# Reading a MazG interface through its binder's side chains

Our target was the putative catalytic core domain of a MazG nucleotide pyrophosphohydrolase from Amorphus.

Target sequence: MSVRPPKALAPKSQTTPVEEAINQEIRGEMAGTHGRLLRKLERGLAALAAFDADPARDDPAKRDALVAEAGEALWHIVVQRELMGLRRTKAFLDEYQVPGEVRLRMGMRTGRSGQPSGTRD

Against it we had a 91-residue helical minibinder.

Starting binder: NHLSKKNRKLIKKVREVLDEILKEFGVKNGDPAHFVLSQNARILKKVIKRPEISKELLYQVLREFRDRAPKEFKEVVEDLVRKVEEVLERQ

Co-folded model of the target and the binder:
């Protein structure tokens, strides 16, 4: 890999006050959506964790629904982060301790990371 | 002033296109492309409510949507942008 050149000066002073106001509104809408989706993901992960913490729970169908619900929340926020230009998706998943099972369910919905698994376990 | 009336008619037509997009795709967000389409349409609806908005400024906003679209969603964002541009070109 070649050494990256120094940052060039950006011509940021060319934005008019009206353009700045519109850009600020766009950023605000994206940030608001990001926050709502993050709370949805957190609630989904918490519900799955609570289900797994109860030793009396033996309901595979309910557990599968919780995994699917968390997976849906996850792919929504991953897509939203891409729209915002945010990077380091793996670091984000690790920070929120997203279980591998939920990450796999997200990949199945998007069709990219889900490979036909052989029979394991 | 007729320019202001023309601008309001233009904005109304753009809003109608965005409302139809949201009606068709905004409730069914089970597809990443539909989610992207809906989010961008919602943002544009907020932008066109601003009193400063004009045909020229709206073209600038659409260009930014096009330029900033993630690689995976370039086609769906382009589709949205073209639907709005068709309205702008008729006026």
């Amino acid at each position: 890999m070649s050494v990256r050149p120094p940052k060039a000066l950006a011509p940021k002073s060319q934005t008019t006050p009206v353009e700045e106001a519109i850009n600020q509104e766009i950023r605000g809408e994206m940030a608001g959506t990001h926050g709502r989706l993050l709370r949805k993901l957190e609630r989904g992960l918490a519900a799955l964790a609570a289900f797994d913490a109860d030793p009396a729970r033996d309901d595979p169908a309910k557990r599968d629904a919780l995994v699917a619900e968390a997976g849906e929340a996850l792919w929504h926020i991953v897509v939203q982060r891409e729209l915002m230009g945010l990077r380091r998706t793996k670091a984000f998943l690790d920070e929120y301790q997203v279980p591998g099972e939920v990450r796999l369910r997200m990949g199945m919905r998007t069709g990219r990371s889900g490979q036909p698994s052989g029979t394991r376990d | 002033n007729h320019l202001s009336k023309k601008n309001r008619k233009l904005i109304k037509k753009v809003r109608e296109v965005l409302d139809e997009i949201l009606k068709e795709f905004g409730v069914k967000n089970g597809d990443p492309a539909h989610f992207v389409l809906s989010q961008n349409a919602r943002i544009l609806k907020k932008v066109i409510k601003r009193p400063e908005i004009s045909k020229e400024l709206l073209y600038q906003v659409l260009r930014e949507f096009r330029d900033r679209a993630p690689k995976e969603f370039k086609e769906v964002v382009e589709d949205l942008v073209r639907k709005v541009e068709e309205v702008l070109e008729r006026q």

The site lay on the target's helices, roughly from V18 to L37 and from E69 to L83, where hydrophobic side chains mingled with glutamates. Every structure and binding effect here was computed, and none was tested by experiment. A script chose the swaps, and each mutant was built on the best design so far, the baseline. Swaps always name binder residues.

## 1. Q39R

We began in the binder's second helix, where Q39 lay against target T33 and hydrogen-bonded to it. Q39R was predicted to weaken binding, and the baseline stayed. The mutant had no reliable bound structure, so we could only suspect that the longer, charged arginine fitted poorly.

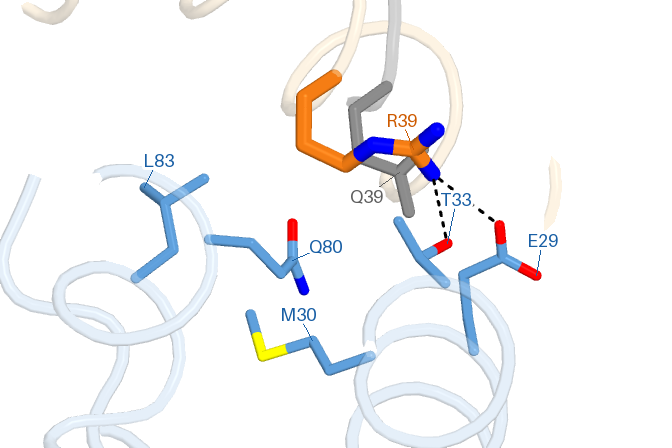
Q39R near target T33, Q80 and L83, with the old side chain gray, the new one orange and target residues blue, as in every close-up. Dashes in these pictures mark polar contacts in a single prediction; the discussion ignores those that don't recur across predictions.

## 2. E72R

Binder E72 sat in a loop, close to the like charge of target E82. With E72R, the binder ended up binding far better in the model, and this became the baseline. The arginine formed a salt bridge with E82 and a hydrogen bond to the backbone of target T110. Turning repulsion into attraction probably explained the gain, although contacts elsewhere also changed.

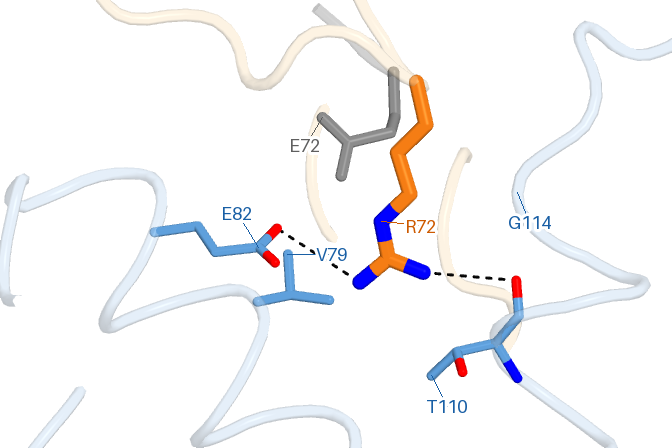
E72R with target E82 and T110.

## 3. L57Q

In the third helix, binder L57 rested on target V18, E19 and I22. The L57Q variant was predicted to bind about as well as the baseline and was not kept. Glutamine still reached V18 and I22, but the pose moved. Binder Q60 gained a hydrogen bond to target N23 while some packing disappeared, so gains may have offset losses.

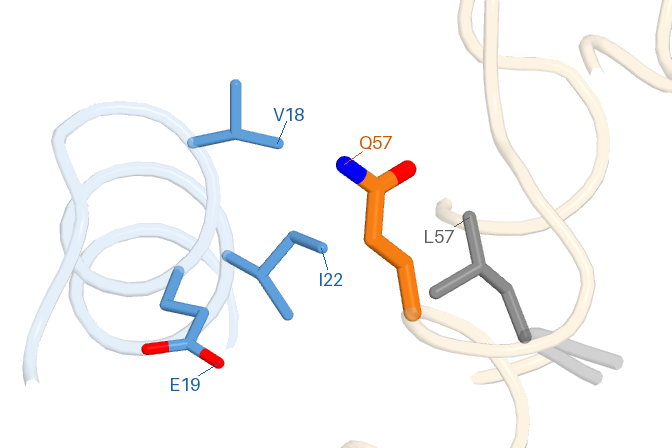
L57Q with target V18, E19 and I22.

## 4. N7E, V17F and Q60K

Binder N7 and V17, in the first helix, had no lasting target contacts, while Q60 leaned on target E19. Together these swaps improved predicted binding, and all three entered the baseline. K60 made a salt bridge with E19, while the other two stayed off the interface. That charge pair was the likeliest cause, though no mutant isolated it.

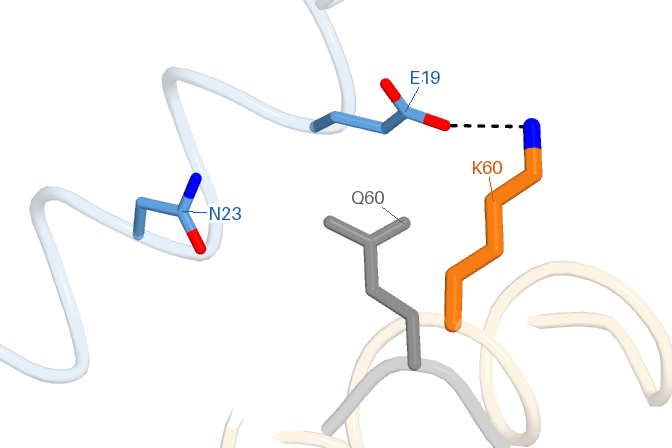
Q60K with target E19 and N23.

## 5. V36I, L57F and V61I

Binder V36 lay against target L83, L57 met E19 and I22, and V61 grazed I22 and I26. After these swaps, the binder was expected to bind far worse, and they were dropped. No convincing complex emerged. Each swap added bulk, so crowding was plausible, but we could not single one out.

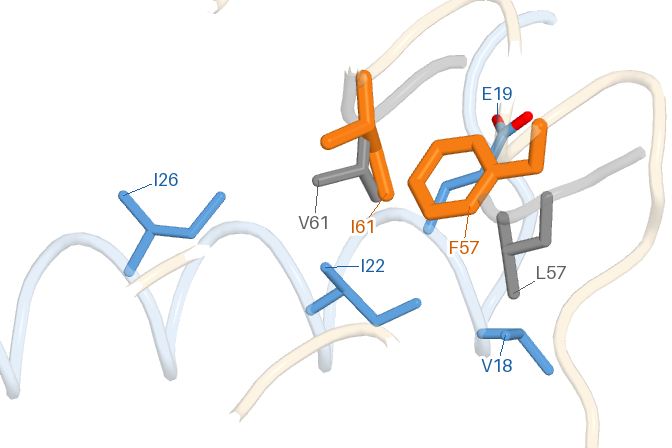
L57F and V61I with target E19, I22 and I26.

## 6. F35T, N40I and I43F

Binder F35 nestled among target W75, H76, V79 and Q80, N40 brushed L83, and I43 covered I26 and M30. This variant was likely to bind far less avidly than the baseline, which stood. Its placement was uncertain. Threonine probably could not replace the broad aromatic surface at 35, though either companion swap might also have hurt.

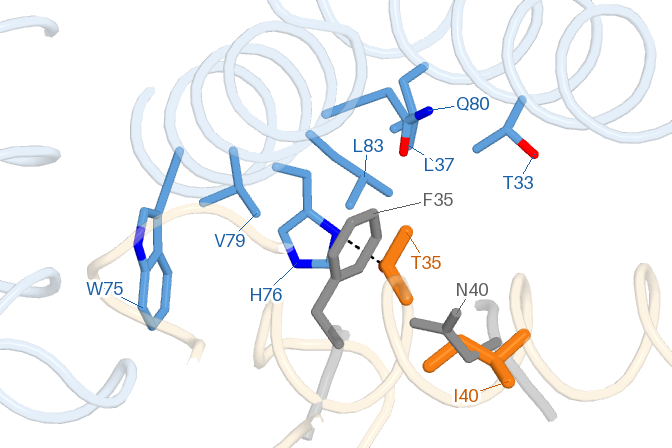
F35T and N40I with target W75, H76, V79, Q80 and L83.

## 7. K28R and N29P

In the loop before the second helix, binder K28 had no regular partner, while N29 touched and hydrogen-bonded to the target's E72. The pair improved predicted binding and joined the baseline. R28 formed salt bridges with target E69 and E72, while P29 only skimmed W75 and H76. Nearby, binder P32 picked up target V79, and F35 picked up L37. Arginine's spread-out charge may have suited the neighboring glutamates, and proline may have stiffened the loop, but the two were not separated.

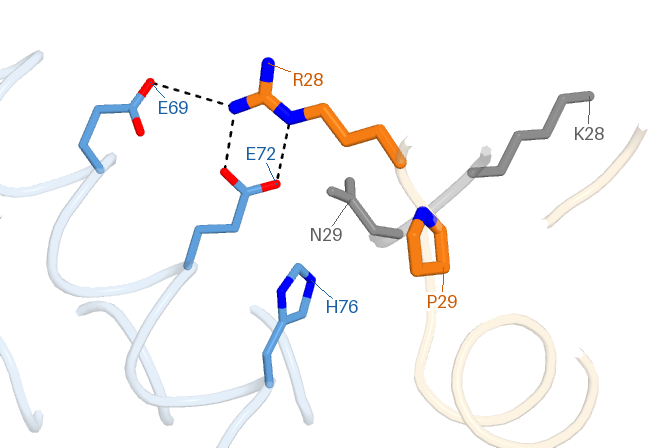
K28R and N29P with target E69, E72 and H76.

## 8. Q39R and E52D

Binder Q39 now touched target L83 as well as hydrogen-bonding to T33, and E52 rested on V18. With both swaps, the binder ended up far worse in predicted binding, and neither was kept. D52 retained V18. R39 retained the old contacts and added a salt bridge to target E29, but it also approached target R36. That repulsion may have outweighed the new bridge.

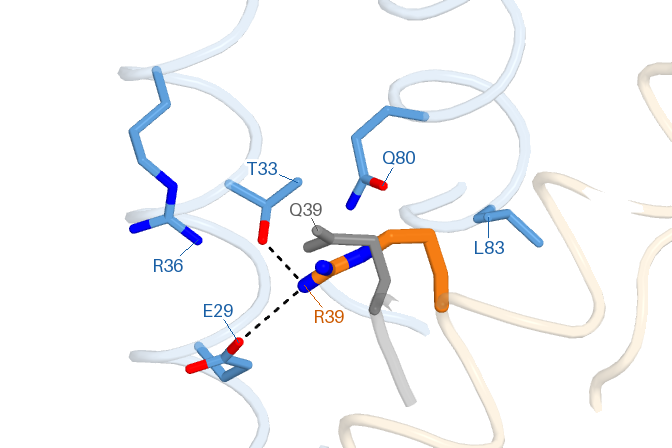
Q39R with target E29, T33, R36 and L83.

## 9. Q39R

Here Q39R came alone, again replacing the glutamine that met target T33 and L83. The variant was expected to bind far less avidly than the baseline and was discarded. Although it gave no dependable pose, it showed that the arginine was enough for a large predicted loss without E52D. This spot seemed to prefer a neutral side chain.

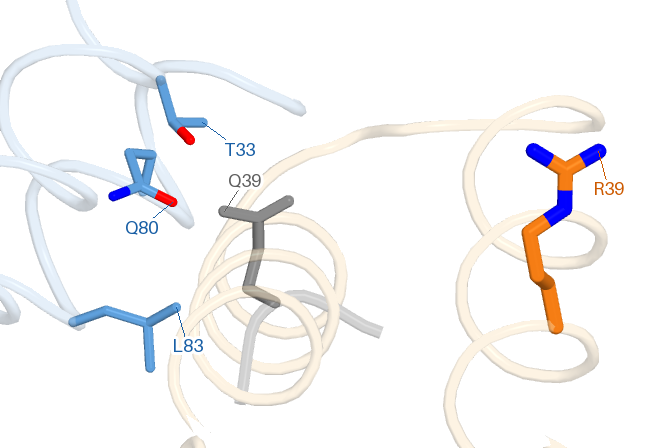
Q39R laid onto the earlier design's pose, with target T33, Q80 and L83.

## 10. E64Q, F73L and V77I

Binder F73 lay across target V79 and E82, whereas E64 and V77 had no consistent contacts. These swaps greatly weakened predicted binding and were left behind. L73 met target V79 and L83, I77 grazed L83, and Q64 brushed N23. Meanwhile, binder V36 and Q39 lost L83. Disturbed packing around that leucine was a plausible cause, without implicating any one swap.

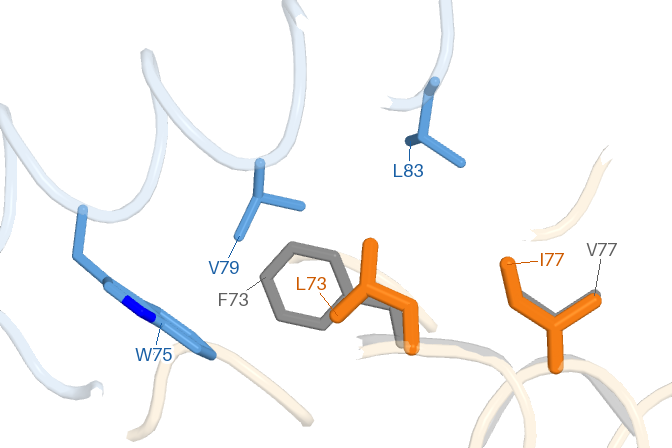
F73L and V77I with target W75, V79 and L83, the old binder laid onto the new pose.

## 11. P29T, L57F and K71R

Binder P29 lightly touched target W75 and H76, L57 sat on I22, and K71 had no steady partner. As for this trio, the binder was modeled as binding far worse, so the baseline held. No trustworthy pose was found. L57F had now appeared in two poor combinations, which made its bulk suspect, though a looser loop at 29 was also possible.

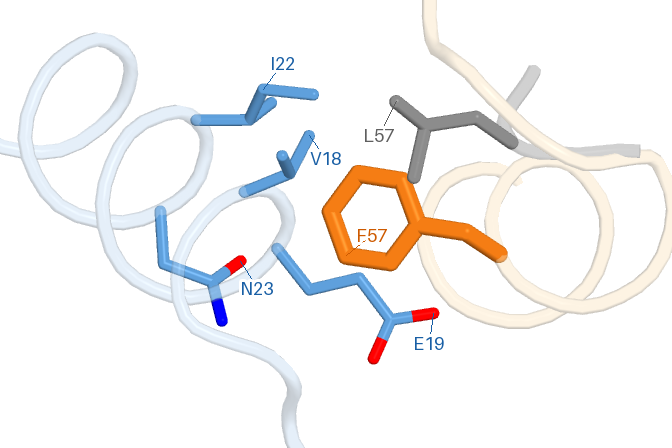
L57F with target V18, E19 and I22.

## 12. D19E, P32V and L57Q

Binder D19 made no persistent contact, P32 rested against target W75 and V79, and L57 against I22. This variant was predicted to bind far less avidly than the baseline and was set aside. The model could not place it with confidence. Two hydrophobic contacts had been altered at once, and either might have mattered.

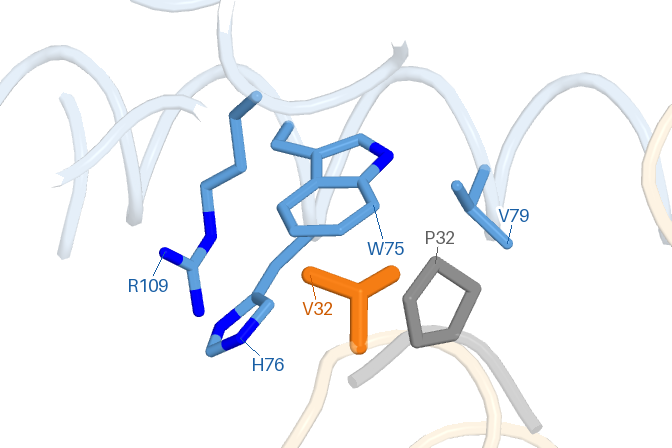
P32V with target W75, H76 and V79.

## 13. F25E

Binder F25, in the first helix, had no stable contact with the target. F25E weakened predicted binding and was not adopted. The glutamate found no partner either, yet binder R28 lost its bridge to target E72, and P32 lost V79. Perhaps the phenylalanine had supported the neighboring loop from within the binder.

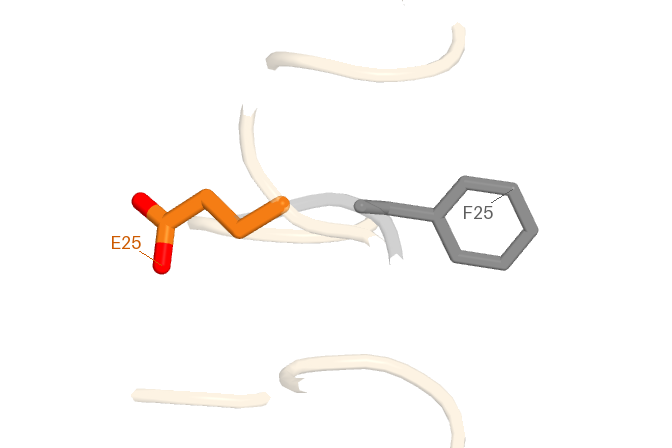
F25E, with no target residue close enough to be drawn.

## 14. L57Q

L57Q returned by itself, on a baseline where the leucine's only target partner was I22. This time the binder ended up binding far worse in the model, and leucine stayed. Q57 touched target V18 and E19, leaving I22 to binder I53. Farther away, binder R28 lost its bridge to target E72, and R72 and F73 no longer pressed against E82. In mutant 3, glutamine had kept I22 with little net effect, so its cost apparently depended on the surrounding sequence and pose.

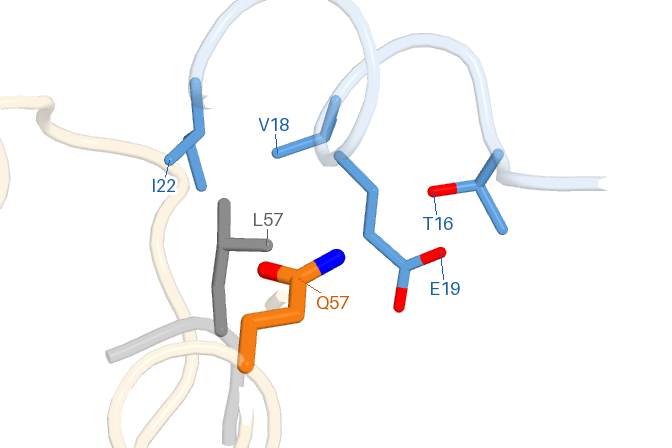
L57Q with target V18, E19 and I22.

## 15. I43N

Binder I43, in the second helix, lay against target I26 and M30. The I43N variant was likely to bind far less avidly than the baseline and was rejected. No credible pose remained. Asparagine's amide needs hydrogen-bond partners, which those two greasy side chains were probably ill suited to supply.

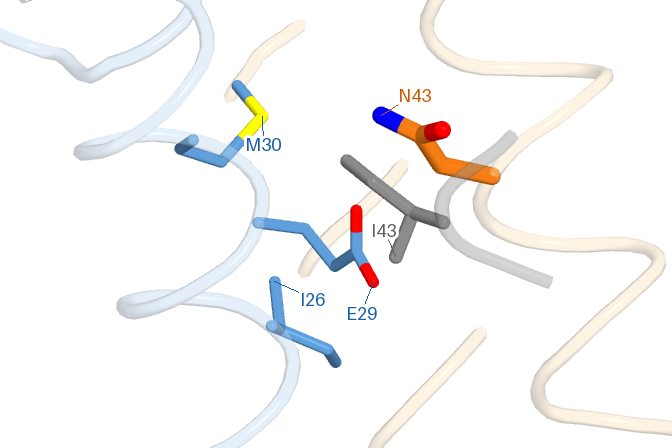
I43N with target I26, E29 and M30.

## 16. K9E, E16K and V47I

Binder K9 and E16 had no sustained target contacts, while V47 touched target I22 and I26. These swaps had no appreciable effect on predicted binding, and the baseline remained. I47 kept both partners, binder I43 gained target E29, and the reversed charges stayed off the interface. There seemed to be room for an extra methyl group at 47, with no evident reward.

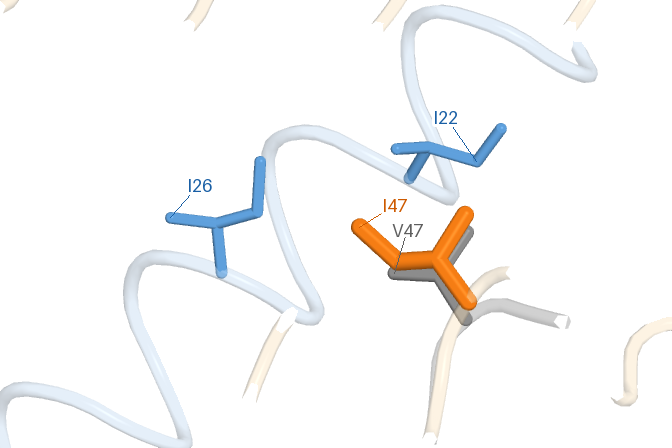
V47I with target I22 and I26.

## 17. P32V and D67E

Binder P32 sat against target W75 and V79, while D67 had no regular partner. With this pair, the binder was expected to bind far worse, and neither swap survived. V32 kept the same neighbors and E67 found none, but the pose shifted. Binder I43 gained target E29, and R72 stopped resting on E82. Proline may have set the geometry at the start of the second helix, though P32V was never tried alone.

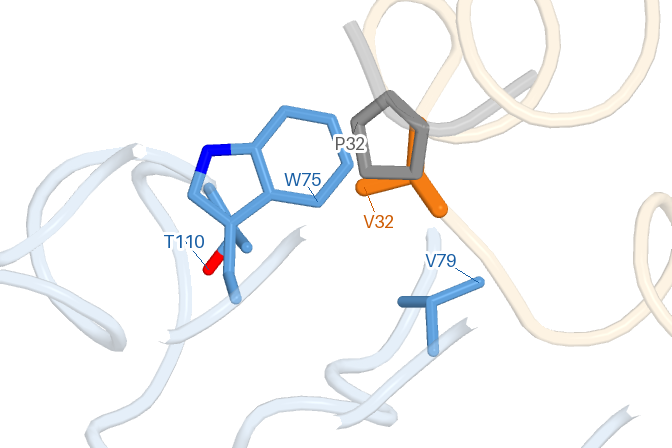
P32V with target W75 and V79.

## 18. E16K, V47I and E52D

Binder E16 lay off the interface, V47 met target I22 and I26, and E52 met V18. This variant was predicted to bind about as well as the baseline and did not replace it. I47 and D52 preserved those contacts, and binder I43 again reached target E29. Both interface swaps were conservative, which probably explained the tolerance.

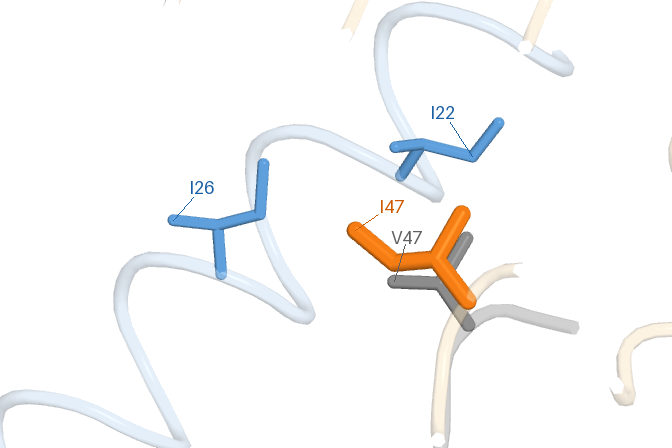
V47I with target I22 and I26.

## 19. E75Y

Binder E75, in the fourth helix, had no lasting contact with the target. E75Y left predicted binding essentially unchanged and was not carried forward. Tyrosine gained no steady partner, and binder R72 lost its packing against target E82 but kept the salt bridge. The position seemed to matter little to the interface.

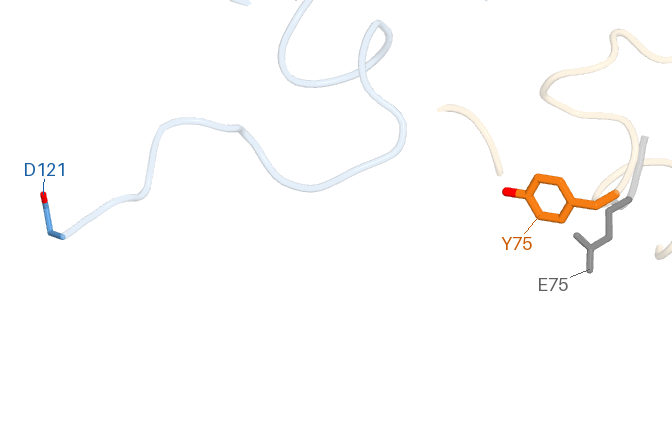
E75Y with target D121.

## What this target wants

The best design was mutant 7, carrying N7E, V17F, K28R, N29P, Q60K and E72R. It had a confidently modeled interface and was predicted to bind far better than the start.

Final binder: NHLSKKERKLIKKVREFLDEILKEFGVRPGDPAHFVLSQNARILKKVIKRPEISKELLYKVLREFRDRAPKRFKEVVEDLVRKVEEVLERQ

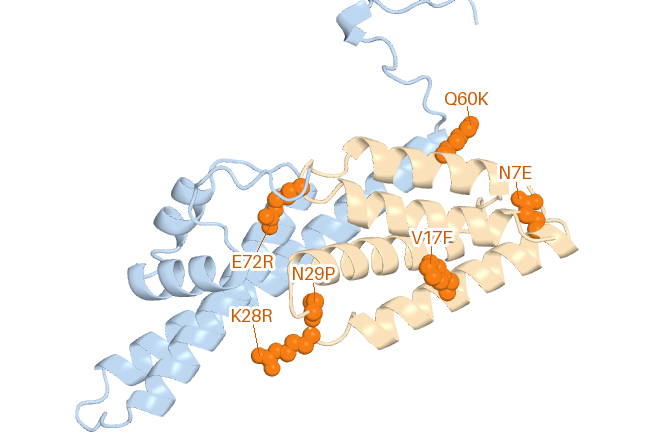
The whole final complex, with the target pale blue, the binder pale orange and side chains that differ from the start as orange spheres.

The predictions favored positive charges facing the target's glutamates. Binder R72 opposite E82 was the clearest case, while R28 at E69 and E72, and K60 at E19, arrived in successful combinations. Binder K46 and R50 already paired with target E29 and E25.

Between those charges, the models favored closely fitted hydrophobic side chains: binder P32 and F35 around target W75 and V79, V36 on L83, and F73 on V79. Farther along, binder I43 covered target I26 and M30, valine or isoleucine at 47 met I22 and I26, and L57 met I22. Position 39 did better as a neutral glutamine bonding to target T33.

The predictions argued against an acid at binder position 72, arginine at 39, asparagine at 43, glutamine at 57 in the final design, and glutamate at 25, even though that position lay off the interface. More tentatively, since these swaps came only in groups, they warned against shrinking F35 or F73, replacing P32, or putting phenylalanine at 57.